The target is a bacterial HIT domain-containing protein.

Target sequence: MDQACLLCDPVRAGADLFRIQVWEDGLWRLSTTLFGAIPGFSYLEPKRHIPHLTDLDGPEAATFGPIMAKVTSALRAATGASLVYVYVFGGGIPHLHVHLAPHRDGDALNSDVIRGALTSEKLPSGATVMRSTEFPPRPEPELRAAADAIRAHLTS

Starting minibinder sequence: MHVLIHVTKKIRGGRASSSSSISLEDVLVISGIDADDDDAAKEEALELLRENFPDTFEEADEVDVVVIDDEEASLDGFIQKANEYYDER

Predicted starting complex, target first:
Amino acid sequence: MDQACLLCDPVRAGADLFRIQVWEDGLWRLSTTLFGAIPGFSYLEPKRHIPHLTDLDGPEAATFGPIMAKVTSALRAATGASLVYVYVFGGGIPHLHVHLAPHRDGDALNSDVIRGALTSEKLPSGATVMRSTEFPPRPEPELRAAADAIRAHLTS
Amino acid sequence: MHVLIHVTKKIRGGRASSSSSISLEDVLVISGIDADDDDAAKEEALELLRENFPDTFEEADEVDVVVIDDEEASLDGFIQKANEYYDER
């Protein structure tokens, strides 16, 4: 356990990062966001302080595939998503946390890796502008309902 | 000349956590700036963007401005750079 690591302390992580834990086993925990544009957006992280995917070893390495399959299936089923995008960003918190984004047809996060509305326009001066404006967060009750649904799927 | 602008708006209120790390990010690239040097390009870029997109800068906590090259200003380069800023979280 690293005392400086926010994710090593799930109570503090929930408060500071606006997340709620929806599932755990002996090695892994799954938390769902309470602030963001995608209901059911979740983070899968090992309980052990493993900074990066390249450091994954031991029983965590052995269980990663099965656990990914289990949690992504639960996310898809619970949210009605057509697929679940999986990526690892967040280098500012060096404790492995896999981003899991449920995706329904027409959702803004699709083929692009950015999390904002992408627009392009020409100004009166003749200059051109590309913008990525982060999507506004969904109401917290909607995000909590998604988290509750995910928890129910993983405890059934 | 091409100028990239990164605007950060820290989220305040909600739960009573003073250590919240949540923020909203906007990334802009403006092209077609004709200026004598990087500092002049940055100043013109901010002037144009504040005039045309005032909501973007309203209550901004941080505004970072950098001159970038043609490849960085392409659609693919822009998407890559925007994702790098989002990855910081």

All structures and outcomes here are computed, not measured, with each mutation's effect inferred from how favorable the predicted interface looks.

## Variant 1

What do V29W, in the binder's second strand, and F78T, in its second helix, do to the starting design?

Result: The variant is predicted to bind worse and is dropped. W29 keeps the backbone hydrogen bond to target M130 but loses valine's side-chain contact with it. F78 lay against target L118, M130, R131 and S132, whereas the small, polar T78 makes no lasting contact. Losing that aromatic cover is a plausible cause, though neither mutation is tested alone.

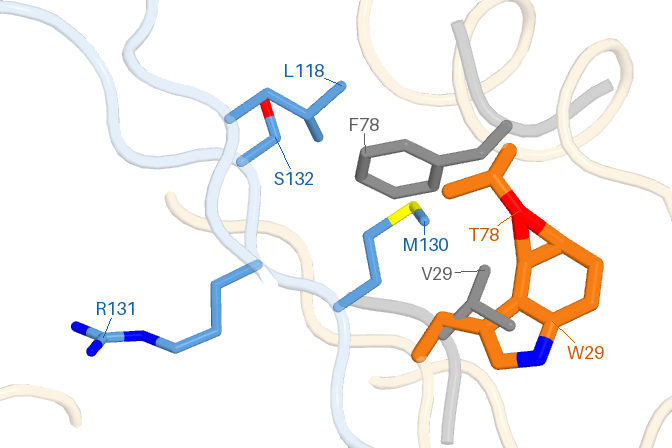
V29W and F78T beside target L118, M130, R131 and S132, with old side chains gray, new ones orange and target residues blue. Each close-up shows one of several predicted models, with close polar atoms joined by dashes; only those that persist from model to model count as bonds in the text.

## Variant 2

What happens with I22P, in the loop before the binder's second strand, and V29A?

Result: The pair is predicted to stabilize the complex and becomes the best design so far. P22 still rests on target F18 and F35, though no longer on L17, and may stiffen the loop. A29 keeps only the backbone bond to target M130, whose side chain now meets binder L75. Binder L24 also reaches target P137. Either mutation could account for the gain.

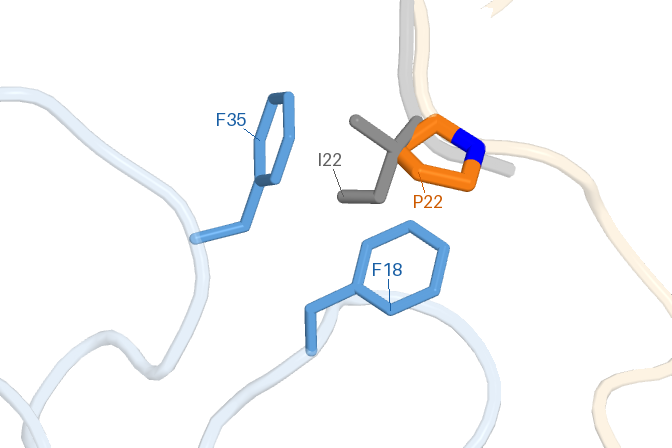
I22P beside target F18 and F35, with the old binder overlaid on the new pose.

## Variant 3

How does the binder fare with L28F in the second strand and F53Y in the loop after the first helix?

Result: Predicted binding is about the same, and neither mutation is kept. F28 leans on target R131 as leucine did. Y53 uses its hydroxyl to hydrogen-bond to target E121 and stays against V129 and R131, but loses phenylalanine's packing with E121 and L123. These changes may offset each other.

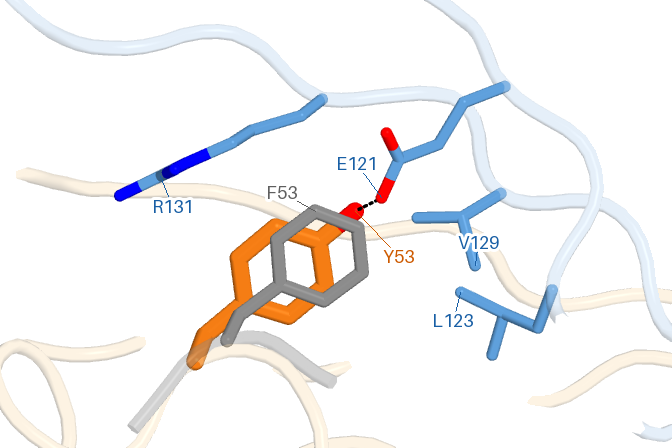
F53Y with target E121, L123, V129 and R131.

## Variant 4

What if L28R and, in the second helix, L75K add two positive charges?

Result: The complex is predicted to be about as stable, so the best design so far stands. K75 trades contact with target M130 for a salt bridge to D112. R28 touches target V129 and R131 but brings like charges together at R131, while binder I30, L49 and F53 each lose a contact. The costs may cancel the salt bridge's benefit.

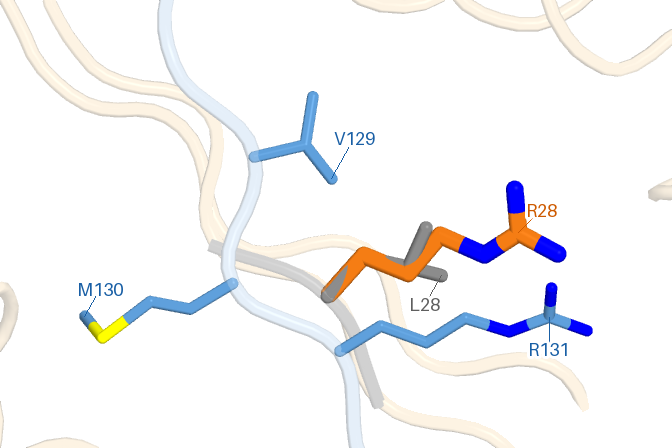
L28R with target V129, M130 and R131.

## Variant 5

What comes of the reversion P22I together with S74P, just before the second helix?

Result: This variant is predicted to bind worse and is set aside. I22 regains target L17 alongside F18 and F35, so touching more residues is not enough. S74 only grazed target M130, and P74 has no persistent contact. Binder Y86 also loses its hydrogen bonds to target S132. The prolines may act through backbone shape more than direct contact.

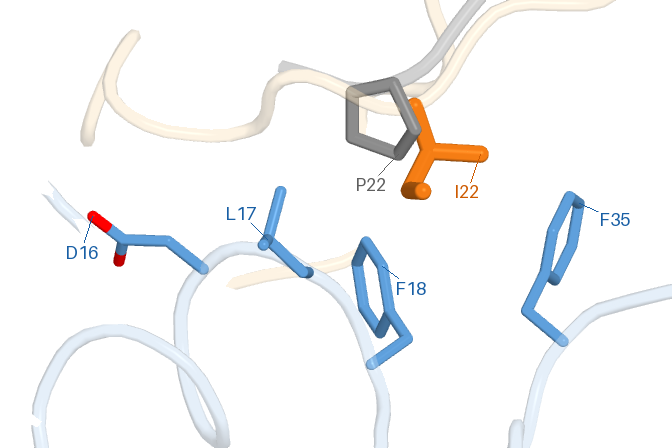
P22I with target D16, L17, F18 and F35, the old binder superimposed on the new pose.

## Variant 6

How do V27E in the second strand and E88P in the C-terminal tail affect the complex?

Result: They are predicted to destabilize it and are discarded. E27 keeps the backbone bond to target S132, and position 88 stays marginal, brushing target L17 and I93 instead of G92 and I93. These contacts explain little. Glutamate favors strands less than valine and proline restricts the tail, so either might underlie binder Y86's lost bonds to target S132.

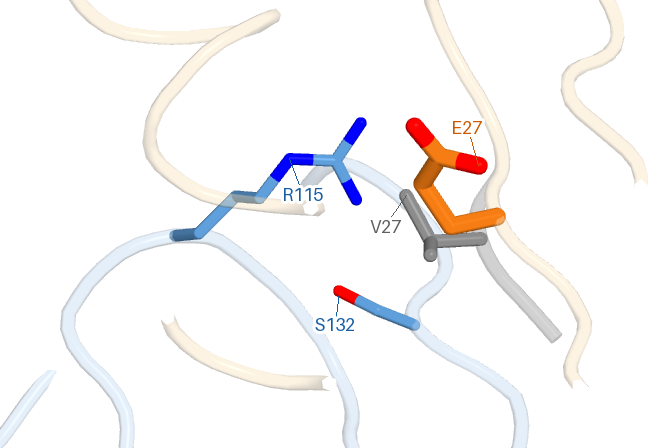
V27E with target R115 and S132.

## Variant 7

What about A82K in the second helix, with E88D?

Result: No real change in binding is predicted, and the variant is not adopted. The longer K82 lies against target S132, which alanine hardly reached. D88 retains the negative charge and only skims target L17 and I93. Elsewhere, binder D87 gains a hydrogen bond to target G90 while binder E25 loses its backbone pairing with target E134, perhaps an even trade.

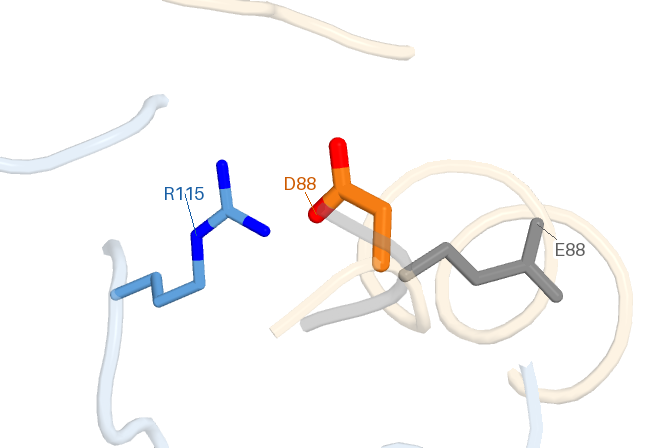
E88D with target R115.

## Variant 8

What follows from R15L in a binder loop and L24D at the start of the second strand?

Result: Binding is predicted to be worse, so both are dropped. R15 had only faint contacts, and L15 has no stable ones. L24 nestled against target F35, E134 and P137, but D24 just grazes E134. A short carboxylate poorly suits this largely nonpolar patch beside an acidic residue, making L24D the likelier cause.

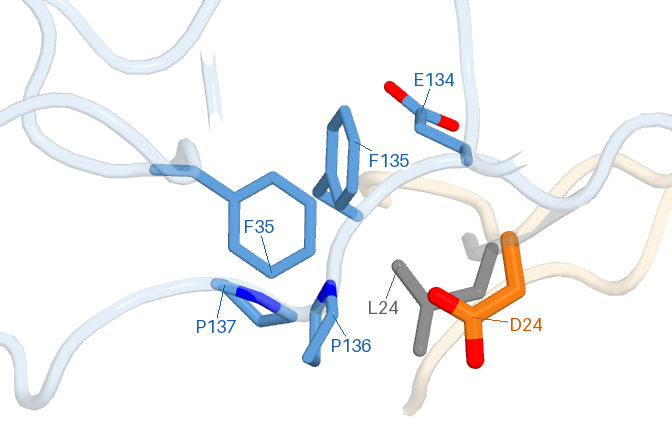
L24D with target F35, E134, F135, P136 and P137.

## Variant 9

How does I30L in the second strand, with A73T before the second helix, turn out?

Result: The variant is predicted to bind far worse and is rejected. I30 touched target A127 and V129, while L30 reaches only V129. T73 loses alanine's slight contact with target M130, and binder F78 separates from target L118. Isoleucine's branching near the backbone may suit this strand better, but the contacts do not fully explain so large a drop.

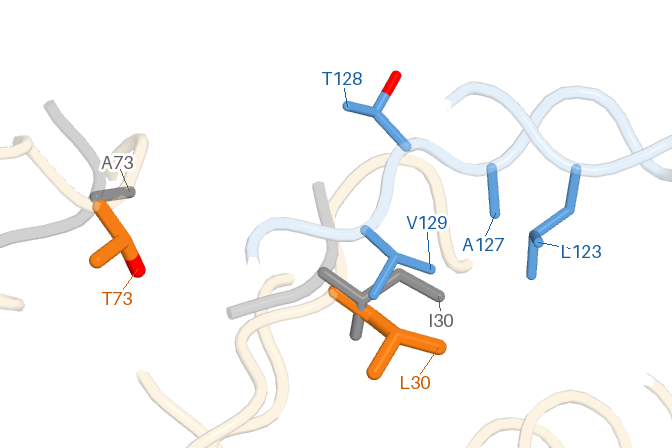
I30L and A73T with target L123, A127, T128 and V129.

## Variant 10

What happens when P22I is paired with L24V?

Result: A less stable complex is predicted, and the best design so far is unchanged. I22 again adds target L17. The shorter V24 holds target F35 and E134 but misses P137, suggesting that leucine's reach matters. Both returns to I22 fare worse, which is consistent with a preference for proline, though each comes with another mutation.

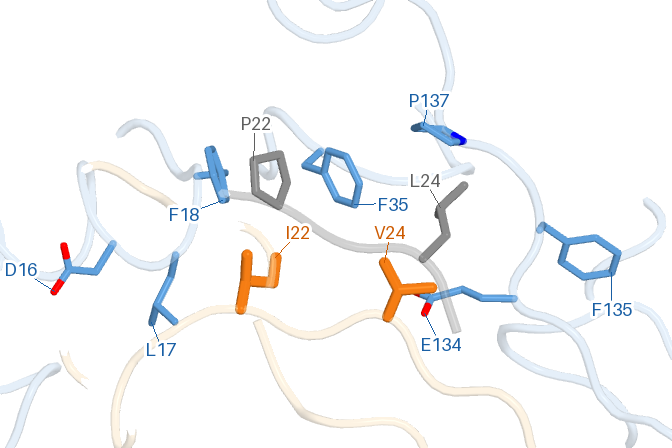
L24V and P22I with target D16, L17, F18, F35, E134, F135 and P137.

## Variant 11

What do N83W and Y86Q, both in the second helix, change?

Result: Predicted binding stays roughly level, and neither is carried forward. W83 sits against target F89, as asparagine did. Q86 preserves tyrosine's hydrogen bonds to target S132 and its contact with E134, but loses R115, G116 and the bond to the E134 backbone. The polar link to S132 may matter more than the ring, unless W83 compensates.

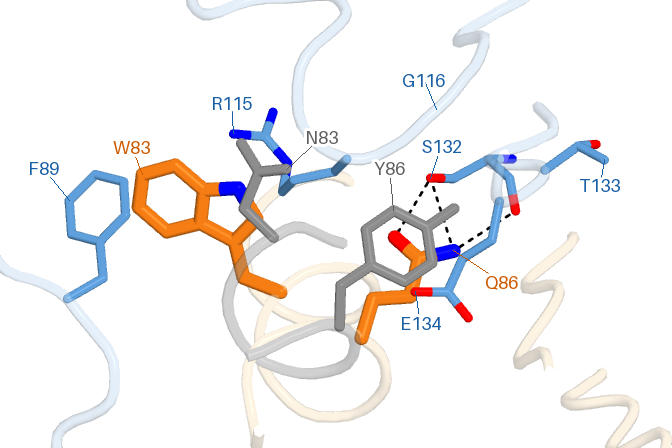
Y86Q and N83W with target F89, R115, G116, S132, T133 and E134.

## Variant 12

What if F53Y is combined with L75Y?

Result: This variant is predicted to bind far better and becomes the best design so far. Y53 hydrogen-bonds to target E121 while keeping all of phenylalanine's packing. Y75 leaves target M130 to hydrogen-bond to D112 and lie against D112 and L118. Binder I79 and A82 also reach target V113.

Tyrosine offers a hydroxyl for each carboxylate and a ring for the nonpolar surface nearby. F53Y made little difference alongside L28F, which hints at a major role for Y75, but neither tyrosine is tested alone.

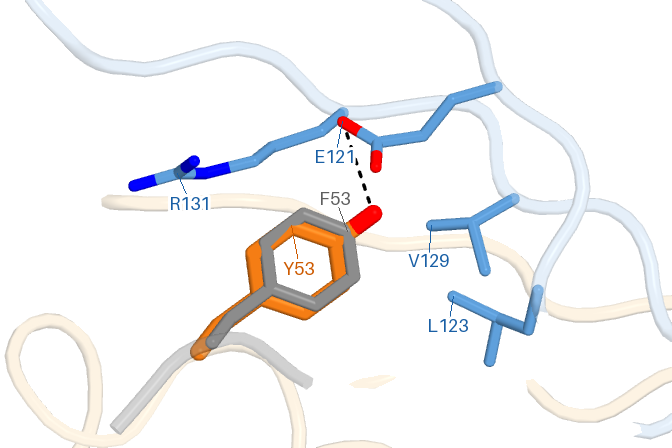
F53Y beside target E121, L123, V129 and R131.

## Variant 13

How does the binder respond to E25S in the second strand and E84D in the second helix?

Result: The mutations are predicted to destabilize the complex and are not kept. S25 retains the backbone bonds to target E134 and removes a like-charge pairing. E84 scarcely met target F89, whereas D84 hydrogen-bonds to the backbone of target G90 and G91. Both look helpful locally, but binder I79, A82 and N83 lose contacts with target D112 and V113, which may matter more.

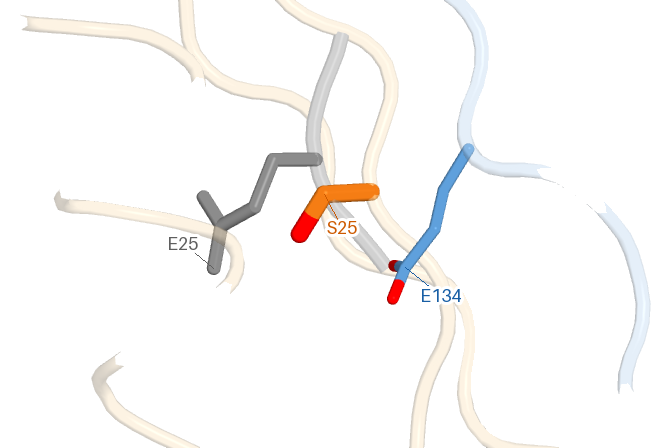
E25S with target E134.

## Variant 14

What does E25S do alongside E88L?

Result: Far worse binding is predicted, and the variant is discarded. S25 again keeps its backbone bonds to target E134. L88 rests on target G92 but loses the backbone hydrogen bond that E88 now makes there. Binder Y75 and I79 lose packing with target D112, and I79 also leaves V113. Both E25S variants loosen this patch, although the contacts do not show why.

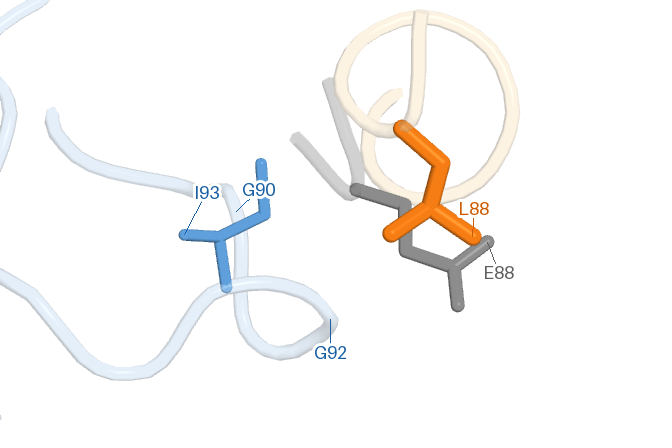
E88L with target G90, G92 and I93.

## Variant 15

What is the effect of H6R in the binder's first strand and L49F in its first helix?

Result: The pair is predicted to bind worse and is dropped. Position 6 has no consistent target contact with either residue. L49 touched target V129, but F49 does not, and binder I30 and Y53 lose target A127 and R131, respectively. The larger ring may disturb the packing around V129.

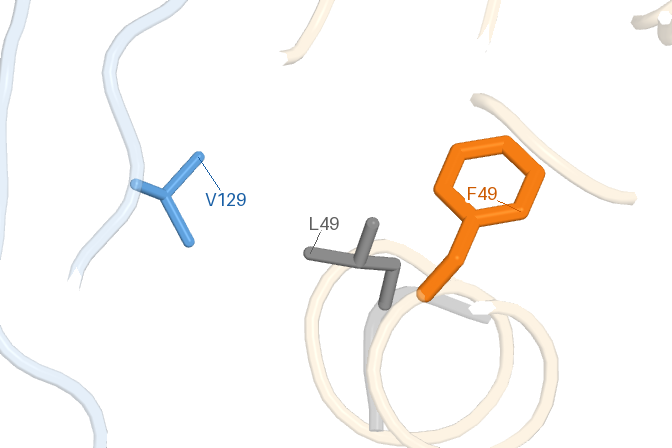
L49F with target V129.

## Variant 16

What do A16G in a binder loop and A82V in the second helix bring?

Result: They are predicted to stabilize the complex, and both are kept. Position 16 makes no sustained target contact before or after. V82 keeps alanine's contact with target V113 and extends to S132, plausibly filling spare room with nonpolar bulk. K82 also reached S132 without a predicted gain, so that contact alone may not suffice, and an indirect effect of G16 remains possible.

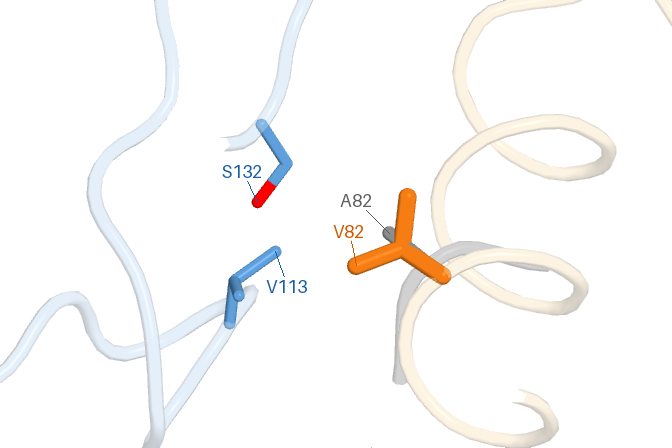
A82V with target V113 and S132.

## What the predictions favor

The best design overall carries A16G, I22P, V29A, F53Y, L75Y and A82V. It is predicted to bind far better than the starting design, with a confidently modelled interface.

Final sequence: MHVLIHVTKKIRGGRGSSSSSPSLEDVLAISGIDADDDDAAKEEALELLRENYPDTFEEADEVDVVVIDDEEASYDGFIQKVNEYYDER

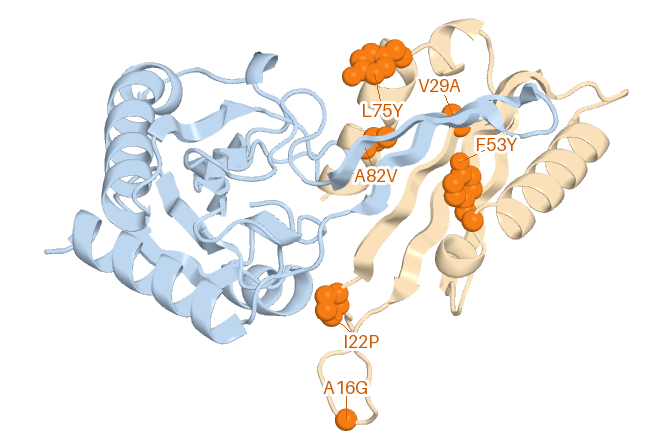
The whole final complex, with the target pale blue, the binder pale orange and side chains that differ from the start as orange spheres.

The predictions favor a binder strand whose residues 25, 27, 29 and 31 pair through the backbone with target E134, S132, M130 and T128. Nonpolar side chains flank it: binder P22 on target F18 and F35, L24 reaching F35 and P137, and I30 and L49 on V129. A small alanine is enough at binder position 29.

They also favor tyrosines at binder positions 53 and 75, bonding to target E121 and D112 while covering nonpolar neighbors. The second helix contributes an aromatic F78 over target L118 and M130, aliphatic I79 and V82 against V113, and a side chain at 86 that can hydrogen-bond to S132.

Since mutations come in pairs, the warnings are tentative. The predictions argue against shortening or charging binder L24, shrinking F78, enlarging L49, swapping I30 for leucine, or replacing E25 with serine merely to remove a like charge. New contacts tend not to pay when the binder loses its hold around target D112 and V113.